The target is the ribosomal protein S18 acetylase RimI from Lachnospiraceae.

Target sequence: MLACDDASVGEAMLERQLTEEHRLLMISNVALGKAMFKKYDFADGLECFQVAYYSDDMPEVSDALDIRLAEEKDVPFLMENYDALSEEEMREEVKLGNILLGYEGNEIAGFVGEHLEGSIGLLHVLPKFRRKGYAIQLENAYIRKNMEAGFVPFGQVEIHNQASLALQEKLGLTRSEGTMIWMWR

Starting nanobody, numbered sequentially along the chain: EVQLVESGGGLVQPGGSLRLSCAASGFTVSNYYMSWVRQAPGKGLEWIGRINDNGYKLYNPSLESLVTISRDNSKNTLYLQMNSLRAEDTATYYCARIDFYFSGGNLNPKIYWGQGTTVTVSS

Folding the sequences together gives this model.
């Protein structure tokens, strides 16, 4: 069900993009995708592995971090540490309950979230708190949040992003055998 | 505000070399995937290449021997070095910042384009 649901959502999003100035295709046959990339003058693309958490087992989250929902008061901190969203976009993410903070004692060690379209992202561990396994704990916390809401945690990782590929393997996500290509113009 | 400003275009003779610059403001170049794309007059877009945030470079195979992408983080600037230029390399050259995230099995790219700089290769 989840793979079929993802494909259906993907097709709907592609059809929406193709009707406007932002044209986006996802092609699971990479050879066909590369041929179409040239033929139709696409501007750029990403070859990705798909990853998904198919286990029914909830990942463990240690007591090392106190996980809390971000609140409106946390927006200035988030804006200081994440520059891919406007303040209005960040406020909306917080309002929707899409951002978790991880505390070591009274200090925020990092955060993790969900993009407005449902993928796990916004993962950040502050420099003082790195190399303690907190990135794993934060992503596990969000994986649990998705599973408790009845969703399969999933994503895609660009094939040259070795750091992300290693992290997803440690978290127990299954990598697809083949790749897919996203391309846009 | 995110801004990208290309420069360094102009007239060049066949066989010549040219380095284009893309000055970025409002963000740090090395934190993003950055691309070069060109459009010849009356033609579609042609992807030239990309430098990833981790520094990995990927090129259009048909151009790989002719171009080099680099960046200078102290100047927050992306570069495109082009060598052995031909008349068919006449185009408007664009740099782009690529933001993307994945949701529901889908990529959601957000692209910030520069205004372009024109290169004319003519004898």
């Amino acid at each position: 069900m989840l793979a079929c649901d993802d494909a259906s959502v993907g097709e709907a999003m592609l059809e929406r993009q193709l009707t406007e100035e932002h044209r986006l295709l996802m092609i699971s046959n990479v050879a066909l995708g590369k041929a179409m990339f040239k033929k139709y003058d696409f501007a750029d693309g990403l070859e990705c592995f798909q990853v998904a958490y198919y286990s029914d087992d909830m990942p463990e989250v240690s007591d090392a971090l106190d996980i809390r929902l971000a609140e409106e008061k946390d927006v200035p901190f988030l804006m200081e540490n994440y520059d891919a969203l406007s303040e209005e976009e960040m406020r909306e993410e917080v309002k929707l309950g899409n951002i978790l903070l991880g505390y070591e004692g009274n200090e925020i060690a990092g955060f993790v979230g969900e993009h407005l379209e449902g993928s796990i992202g916004l993962l950040h561990v502050l420099p003082k708190f790195r190399r303690k396994g907190y990135a794993i704990q934060l992503e596990n916390a969000y994986i649990r949040k998705n599973m408790e809401a009845g969703f399969v945690p999933f994503g895609q990782v660009e094939i040259h992003n070795q750091a992300s590929l290693a992290l997803q393997e440690k978290l127990g996500l299954t990598r697809s055998e083949g790749t897919m290509i996203w391309m846009w113009r | 505000e995110v801004q990208l400003v290309e420069s360094g275009g102009g007239l060049v003779q066949p066989g010549g070399s040219l380095r284009l610059s893309c000055a970025a403001s409002g963000f740090t170049v090395s934190n993003y995937y950055m691309s070069w794309v060109r459009q010849a007059p009356g033609k579609g877009l042609e992807w030239i290449g990309r430098i990833n945030d981790n520094g990995y470079k990927l090129y259009n195979p048909s151009l790989e021997s002719l171009v080099t992408i680099s960046r200078d983080n102290s100047k927050n600037t992306l570069y495109l070095q082009m060598n052995s230029l031909r008349a068919e390399d006449t185009a408007t050259y664009y740099c782009a910042r690529i933001d993307f995230y994945f949701s529901g099995g889908n990529l959601n790219p957000k692209i910030y384009w520069g205004q372009g700089t024109t290169v004319t290769v003519s004898s």

All structures and binding outcomes described here are computed predictions, not measurements.

Problem: How does the starting nanobody respond to Y56P + N106D, in CDR2 and CDR3?

Solution: Predicted binding is far weaker. Originally, Y56 hydrogen-bonds to and rests against target H160, while N106 lies on target W182. The variant cannot be placed reliably on the target. Losing the tyrosine or adding a charge beside the tryptophan could be responsible, but this step does not separate them.

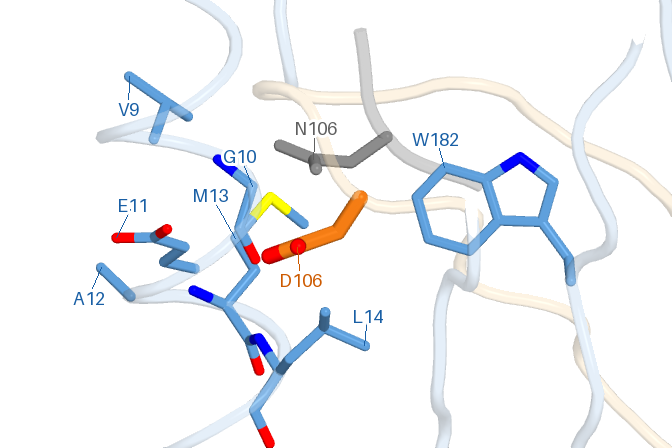
N106D overlaid on the earlier pose near target M13 and W182, with the old side chain gray, the new one orange and target residues blue. Here and below, any dashes link polar atoms that lie close in one sampled model; the text counts only contacts that most of the models share.

Problem: What does the single CDR2 swap R50L do?

Solution: It is expected to reduce affinity sharply. R50 forms salt bridges with target D44 and E158 and a hydrogen bond to the backbone of target G45. Leucine offers neither a charge nor a side-chain donor to this acidic patch, which probably explains why no dependable binding mode emerges.

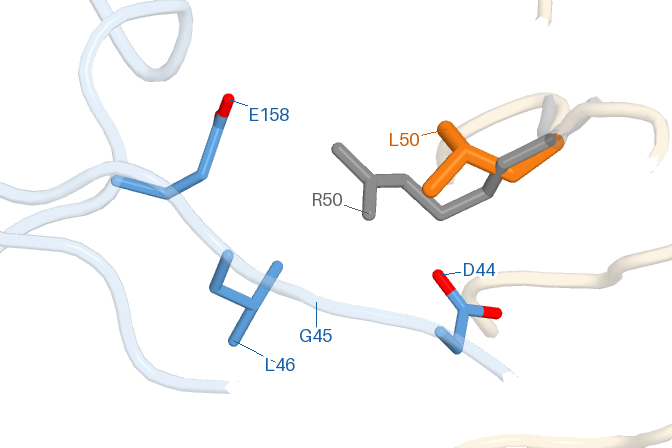
R50L laid onto the earlier pose, beside target D44, G45, L46 and E158.

Problem: What follows from pairing F100L + N106E in CDR3?

Solution: The variant is expected to be a much weaker binder. In the baseline, still the starting design, F100 touches target L46 and N106 touches target W182. A smaller side chain and a new carboxylate may suit this nonpolar surface poorly, though the modelled complex is too uncertain to show what happens.

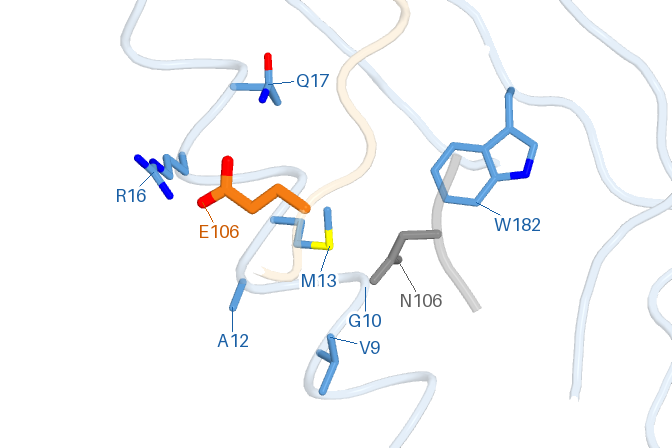
N106E superimposed on the earlier pose, near target M13, R16, Q17 and W182.

Problem: How does Y56R + N108Y, spanning CDR2 and CDR3, compare with the baseline?

Solution: Its predicted binding is much weaker. Arginine replaces the ring that lies against target H160, and tyrosine adds bulk at a position with no lasting target contact. Without a trustworthy pose, the loss cannot be assigned to either swap.

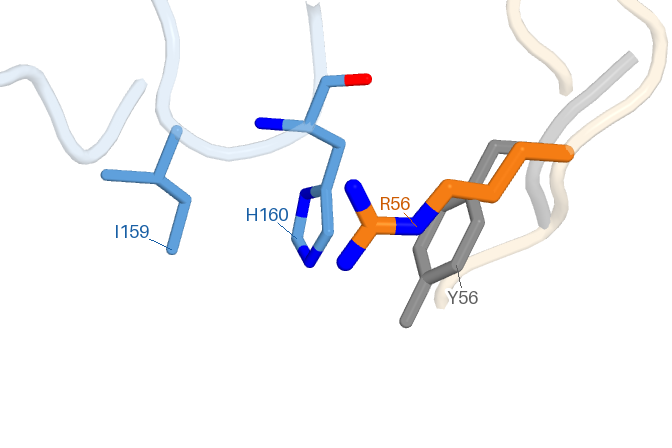
Y56R placed on the earlier pose, next to target I159 and H160.

Problem: What is the effect of N106I alone, in CDR3?

Solution: This swap is expected to enhance affinity, and it enters the baseline. Both asparagine and isoleucine lie against target W182, so the partner is unchanged. The likely gain is chemical: a branched hydrocarbon can cover the indole ring without the cost of stripping water from a polar amide.

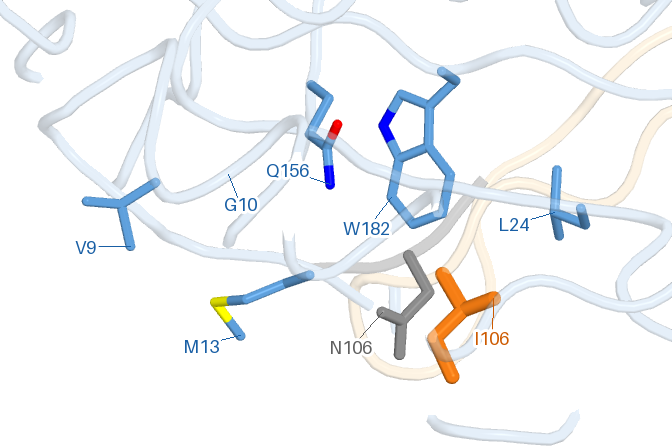
N106I with target W182 and nearby M13, L24 and Q156.

Problem: With I106 in place, how does the CDR3 swap F100L fare on its own?

Solution: Predicted binding is weaker, so F100 stays. Leucine keeps the contact with target L46 and adds target W184, while binder F102 and I106 gain contacts with target E117 and L24, respectively. However, binder Y33 loses its hydrogen bond to target E158. These mixed changes do not clearly explain the decline, and they show that added contacts need not improve a design.

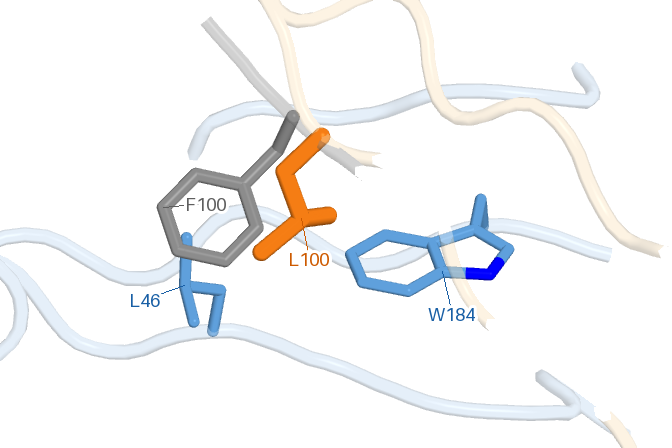
F100L beside target L46 and W184.

Problem: What happens when CDR2 takes the single swap Y56N?

Solution: It is expected to reduce affinity greatly, and the nanobody no longer has a well-defined placement. Asparagine can form hydrogen bonds, but it lacks the reach and flat face that tyrosine presents to target H160. This step isolates position 56 and suggests that losing the ring also hurt the earlier proline and arginine variants.

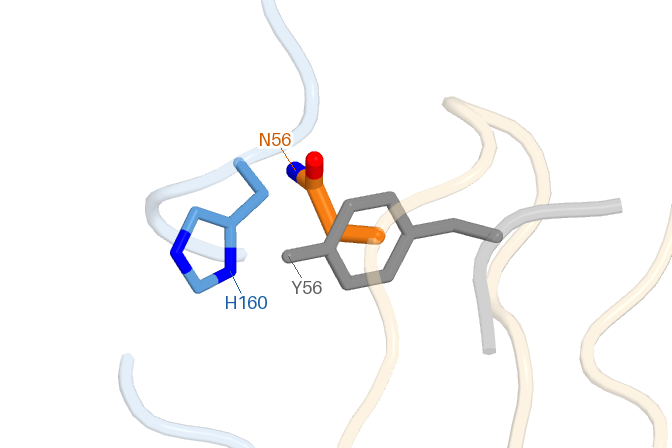
Y56N next to target H160.

Problem: Does exchanging isomers in CDR3, with I106L, make a difference?

Solution: Yes, the variant is expected to be a weaker binder. I106 rests on target W182, whereas leucine finds no steady partner and the nanobody shifts. Binder L107 leaves target L46 and W184, and binder F102 trades target Q156 for L46. Side-chain shape apparently matters here as well as hydrophobicity.

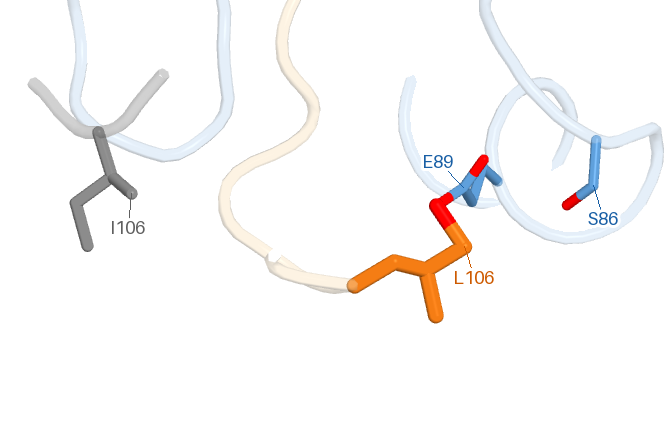
I106L near target S86 and E89, with the old binder laid onto the new pose.

Problem: What comes of combining Y56S + F100L, in CDR2 and CDR3?

Solution: Predicted binding is far weaker, with no reliable pose. Serine retains a hydroxyl but is probably too short to replace tyrosine against target H160. F100L, next to target L46, was already unfavorable alone, so both swaps may contribute.

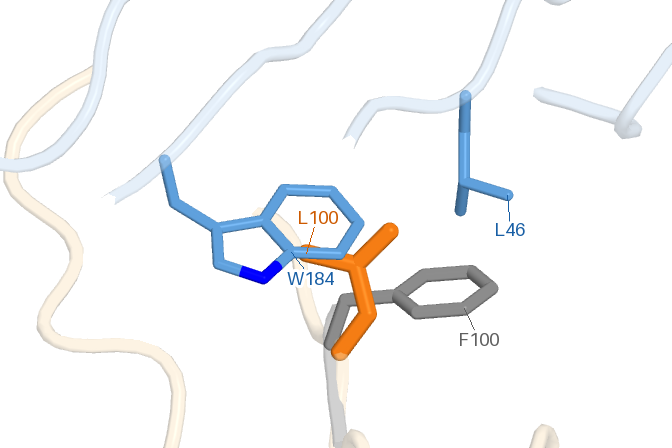
The F100L swap of this pair, with target L46 and W184.

Problem: How does removing a hydroxyl from CDR1, through Y32F, affect the design?

Solution: Predicted binding is about the same, and the baseline keeps Y32. Tyrosine hydrogen-bonds to target D83, which phenylalanine only grazes. A close approach between the negative charges of binder D99 and target D83 also disappears. The two effects may cancel, or the hydrogen bond may simply be worth little.

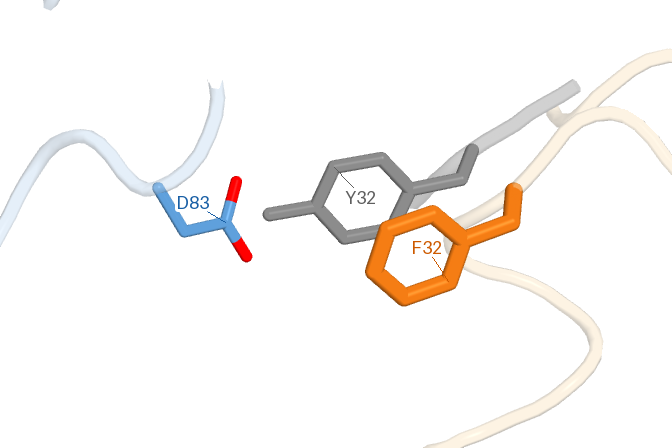
Y32F beside target D83.

Problem: Where does Y56I + S103L, in CDR2 and CDR3, stand against the baseline?

Solution: It is expected to be a far weaker binder. Isoleucine cannot reproduce the tyrosine's hydrogen bond to target H160, and leucine replaces a serine that just brushes target E117. No convincing complex emerges. The result fits the other replacements of Y56 and says little about S103L itself.

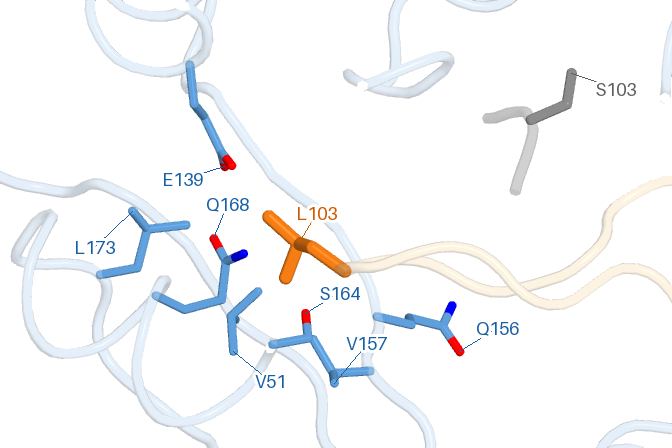
S103L overlaid on the earlier pose, among target residues including Q156, V157, S164 and Q168.

Problem: What do the CDR3 swaps F100L + I111T do together?

Solution: The pair is expected to enhance affinity, and both join N106I in the baseline. Where F100 touched target L46, leucine reaches target L46, I120 and W184. Meanwhile, threonine largely gives up the contact that I111 made with target W184.

Because F100L alone was unfavorable on the same baseline, I111T makes the difference when leucine is present. Perhaps the smaller residue lets L100 settle further into the hydrophobic patch. Binder Y33 loses its hydrogen bond to target E158 in both variants, so that loss does not distinguish them.

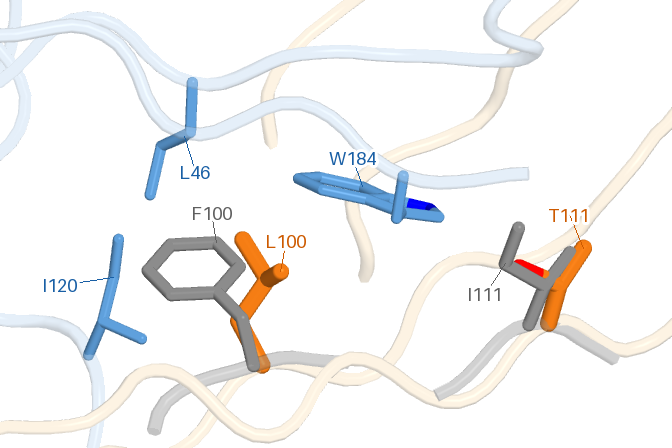
F100L + I111T with target L46, I120 and W184.

Problem: How does this baseline respond to I106E in CDR3?

Solution: Predicted binding is weaker. Glutamate still lies against target W182 and also reaches target M1 and L24, but the nanobody moves and the backbone of binder G105 loses its hydrogen bond to target Q156. A carboxylate is plausibly a poor match for these largely nonpolar neighbors.

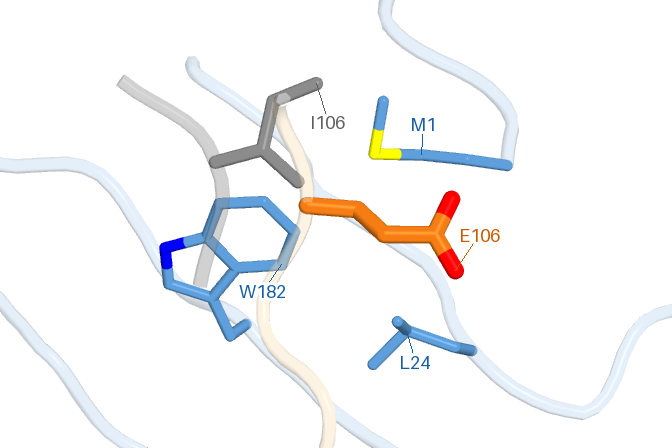
I106E among target M1, L24 and W182.

Problem: What results from Y33F + D99N, in CDR1 and CDR3?

Solution: This variant is expected to be a stronger binder and becomes the baseline. Y33, already without its hydrogen bond, touched target L46; phenylalanine touches both L46 and E158 of the target. D99 rested against target A84, whereas asparagine hydrogen-bonds to the backbone of target D83. Shedding an unused hydroxyl and placing a neutral amide near an acidic residue could each help, but their contributions are not separated.

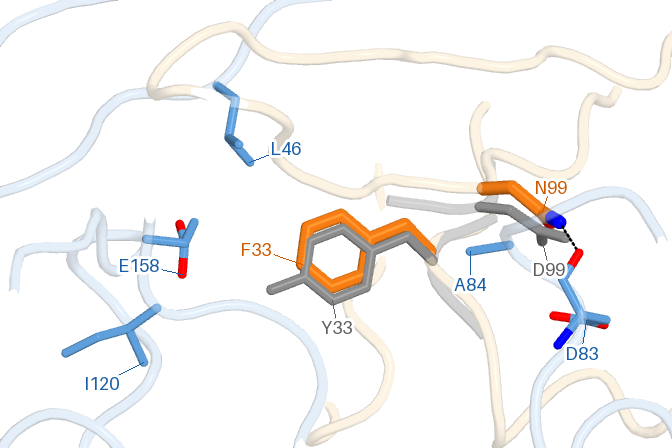
Y33F + D99N with target L46, D83, A84, I120 and E158.

Problem: What is the outcome of I106L + T111V, both in CDR3?

Solution: These swaps are expected to reduce affinity substantially. The pose changes, with residue 106 moving from target W182 to target L46 and W184, and valine also settling on W184. Binder L100 loses target W184, and binder L107 loses target L46. The new side chains may displace better-placed neighbors, although the valine's share is unknown.

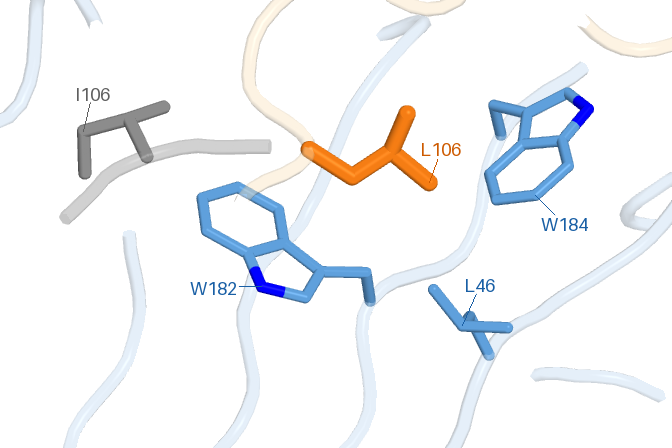
I106L near target L46, W182 and W184, with the old binder superimposed on the new pose.

Problem: How does the design fare with R50H + K110M, in CDR2 and CDR3?

Solution: Predicted binding is much weaker. Histidine hydrogen-bonds to target D44 but loses arginine's salt bridge there and its bond to the target G45 backbone. Methionine gives up lysine's salt bridge with target E89 and lies against target A43, D44 and W184. The nanobody shifts, taking I106 off target W182. The new packing seemingly cannot replace the lost charge pairs.

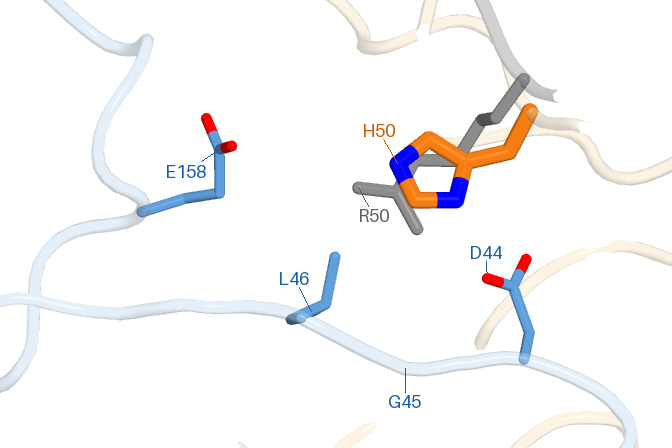
R50H beside target D44, G45, L46 and E158.

Problem: What does G105E do in CDR3?

Solution: The variant is expected to be a much weaker binder. The glycine backbone hydrogen-bonds to target Q156. In a rearranged complex, glutamate instead bonds to target Y82 and the backbone of target L122 and L123. Despite other new contacts, binder F102 loses target Q156 and W182, and binder Y101 loses target L85. The original loop fit probably depends on glycine's small size or flexibility.

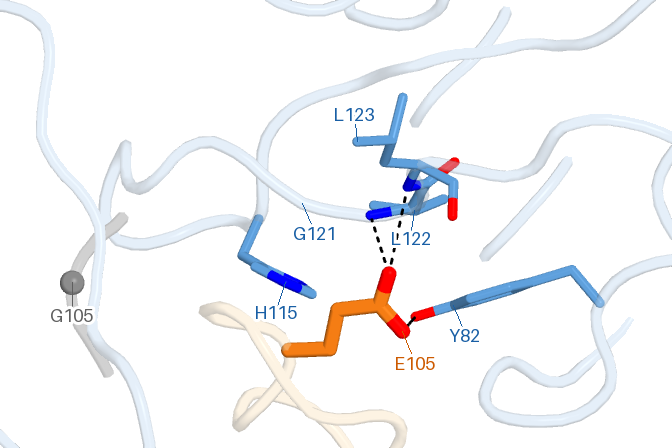
G105E near target Y82, G121, L122 and L123, with the old binder laid onto the new pose.

The best design overall carries Y33F + D99N + F100L + N106I + I111T, and its predicted binding is far stronger than that of the starting nanobody.

Final sequence: EVQLVESGGGLVQPGGSLRLSCAASGFTVSNYFMSWVRQAPGKGLEWIGRINDNGYKLYNPSLESLVTISRDNSKNTLYLQMNSLRAEDTATYYCARINLYFSGGILNPKTYWGQGTTVTVSS

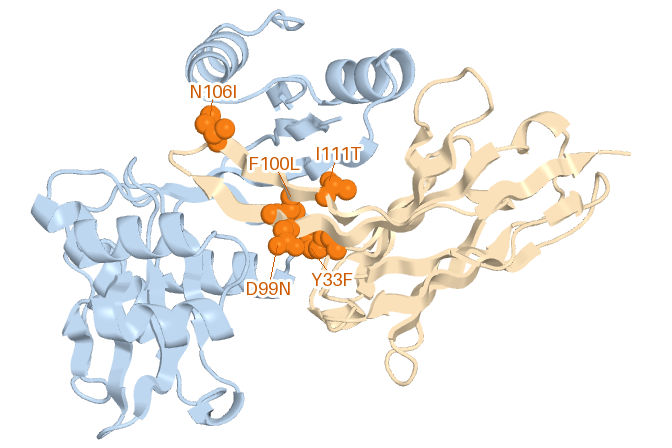
The whole final complex, with the target pale blue, the binder pale orange and side chains that differ from the start as orange spheres.

The predictions favor a binder whose CDR3 covers the target's hydrophobic L46, W182 and W184 with well-fitted nonpolar side chains, here I98, L100, F102, I106, L107 and P109. At binder position 106, isoleucine is preferred over asparagine, leucine and glutamate. Leucine at 100 is favored only alongside threonine at 111, and F33 and N99 are supported as a pair.

Around that patch, the predictions favor keeping binder R50 against target D44 and binder Y56 against target H160. Binder K110 pairs with target E89, though it was never changed alone, while the hydroxyl of binder Y32 appears dispensable. They argue against replacing the tyrosine at 56, removing the positive charge at 50, putting an acidic residue at 105 or 106, and adding contacts that pull CDR3 out of its fit on the target's tryptophans.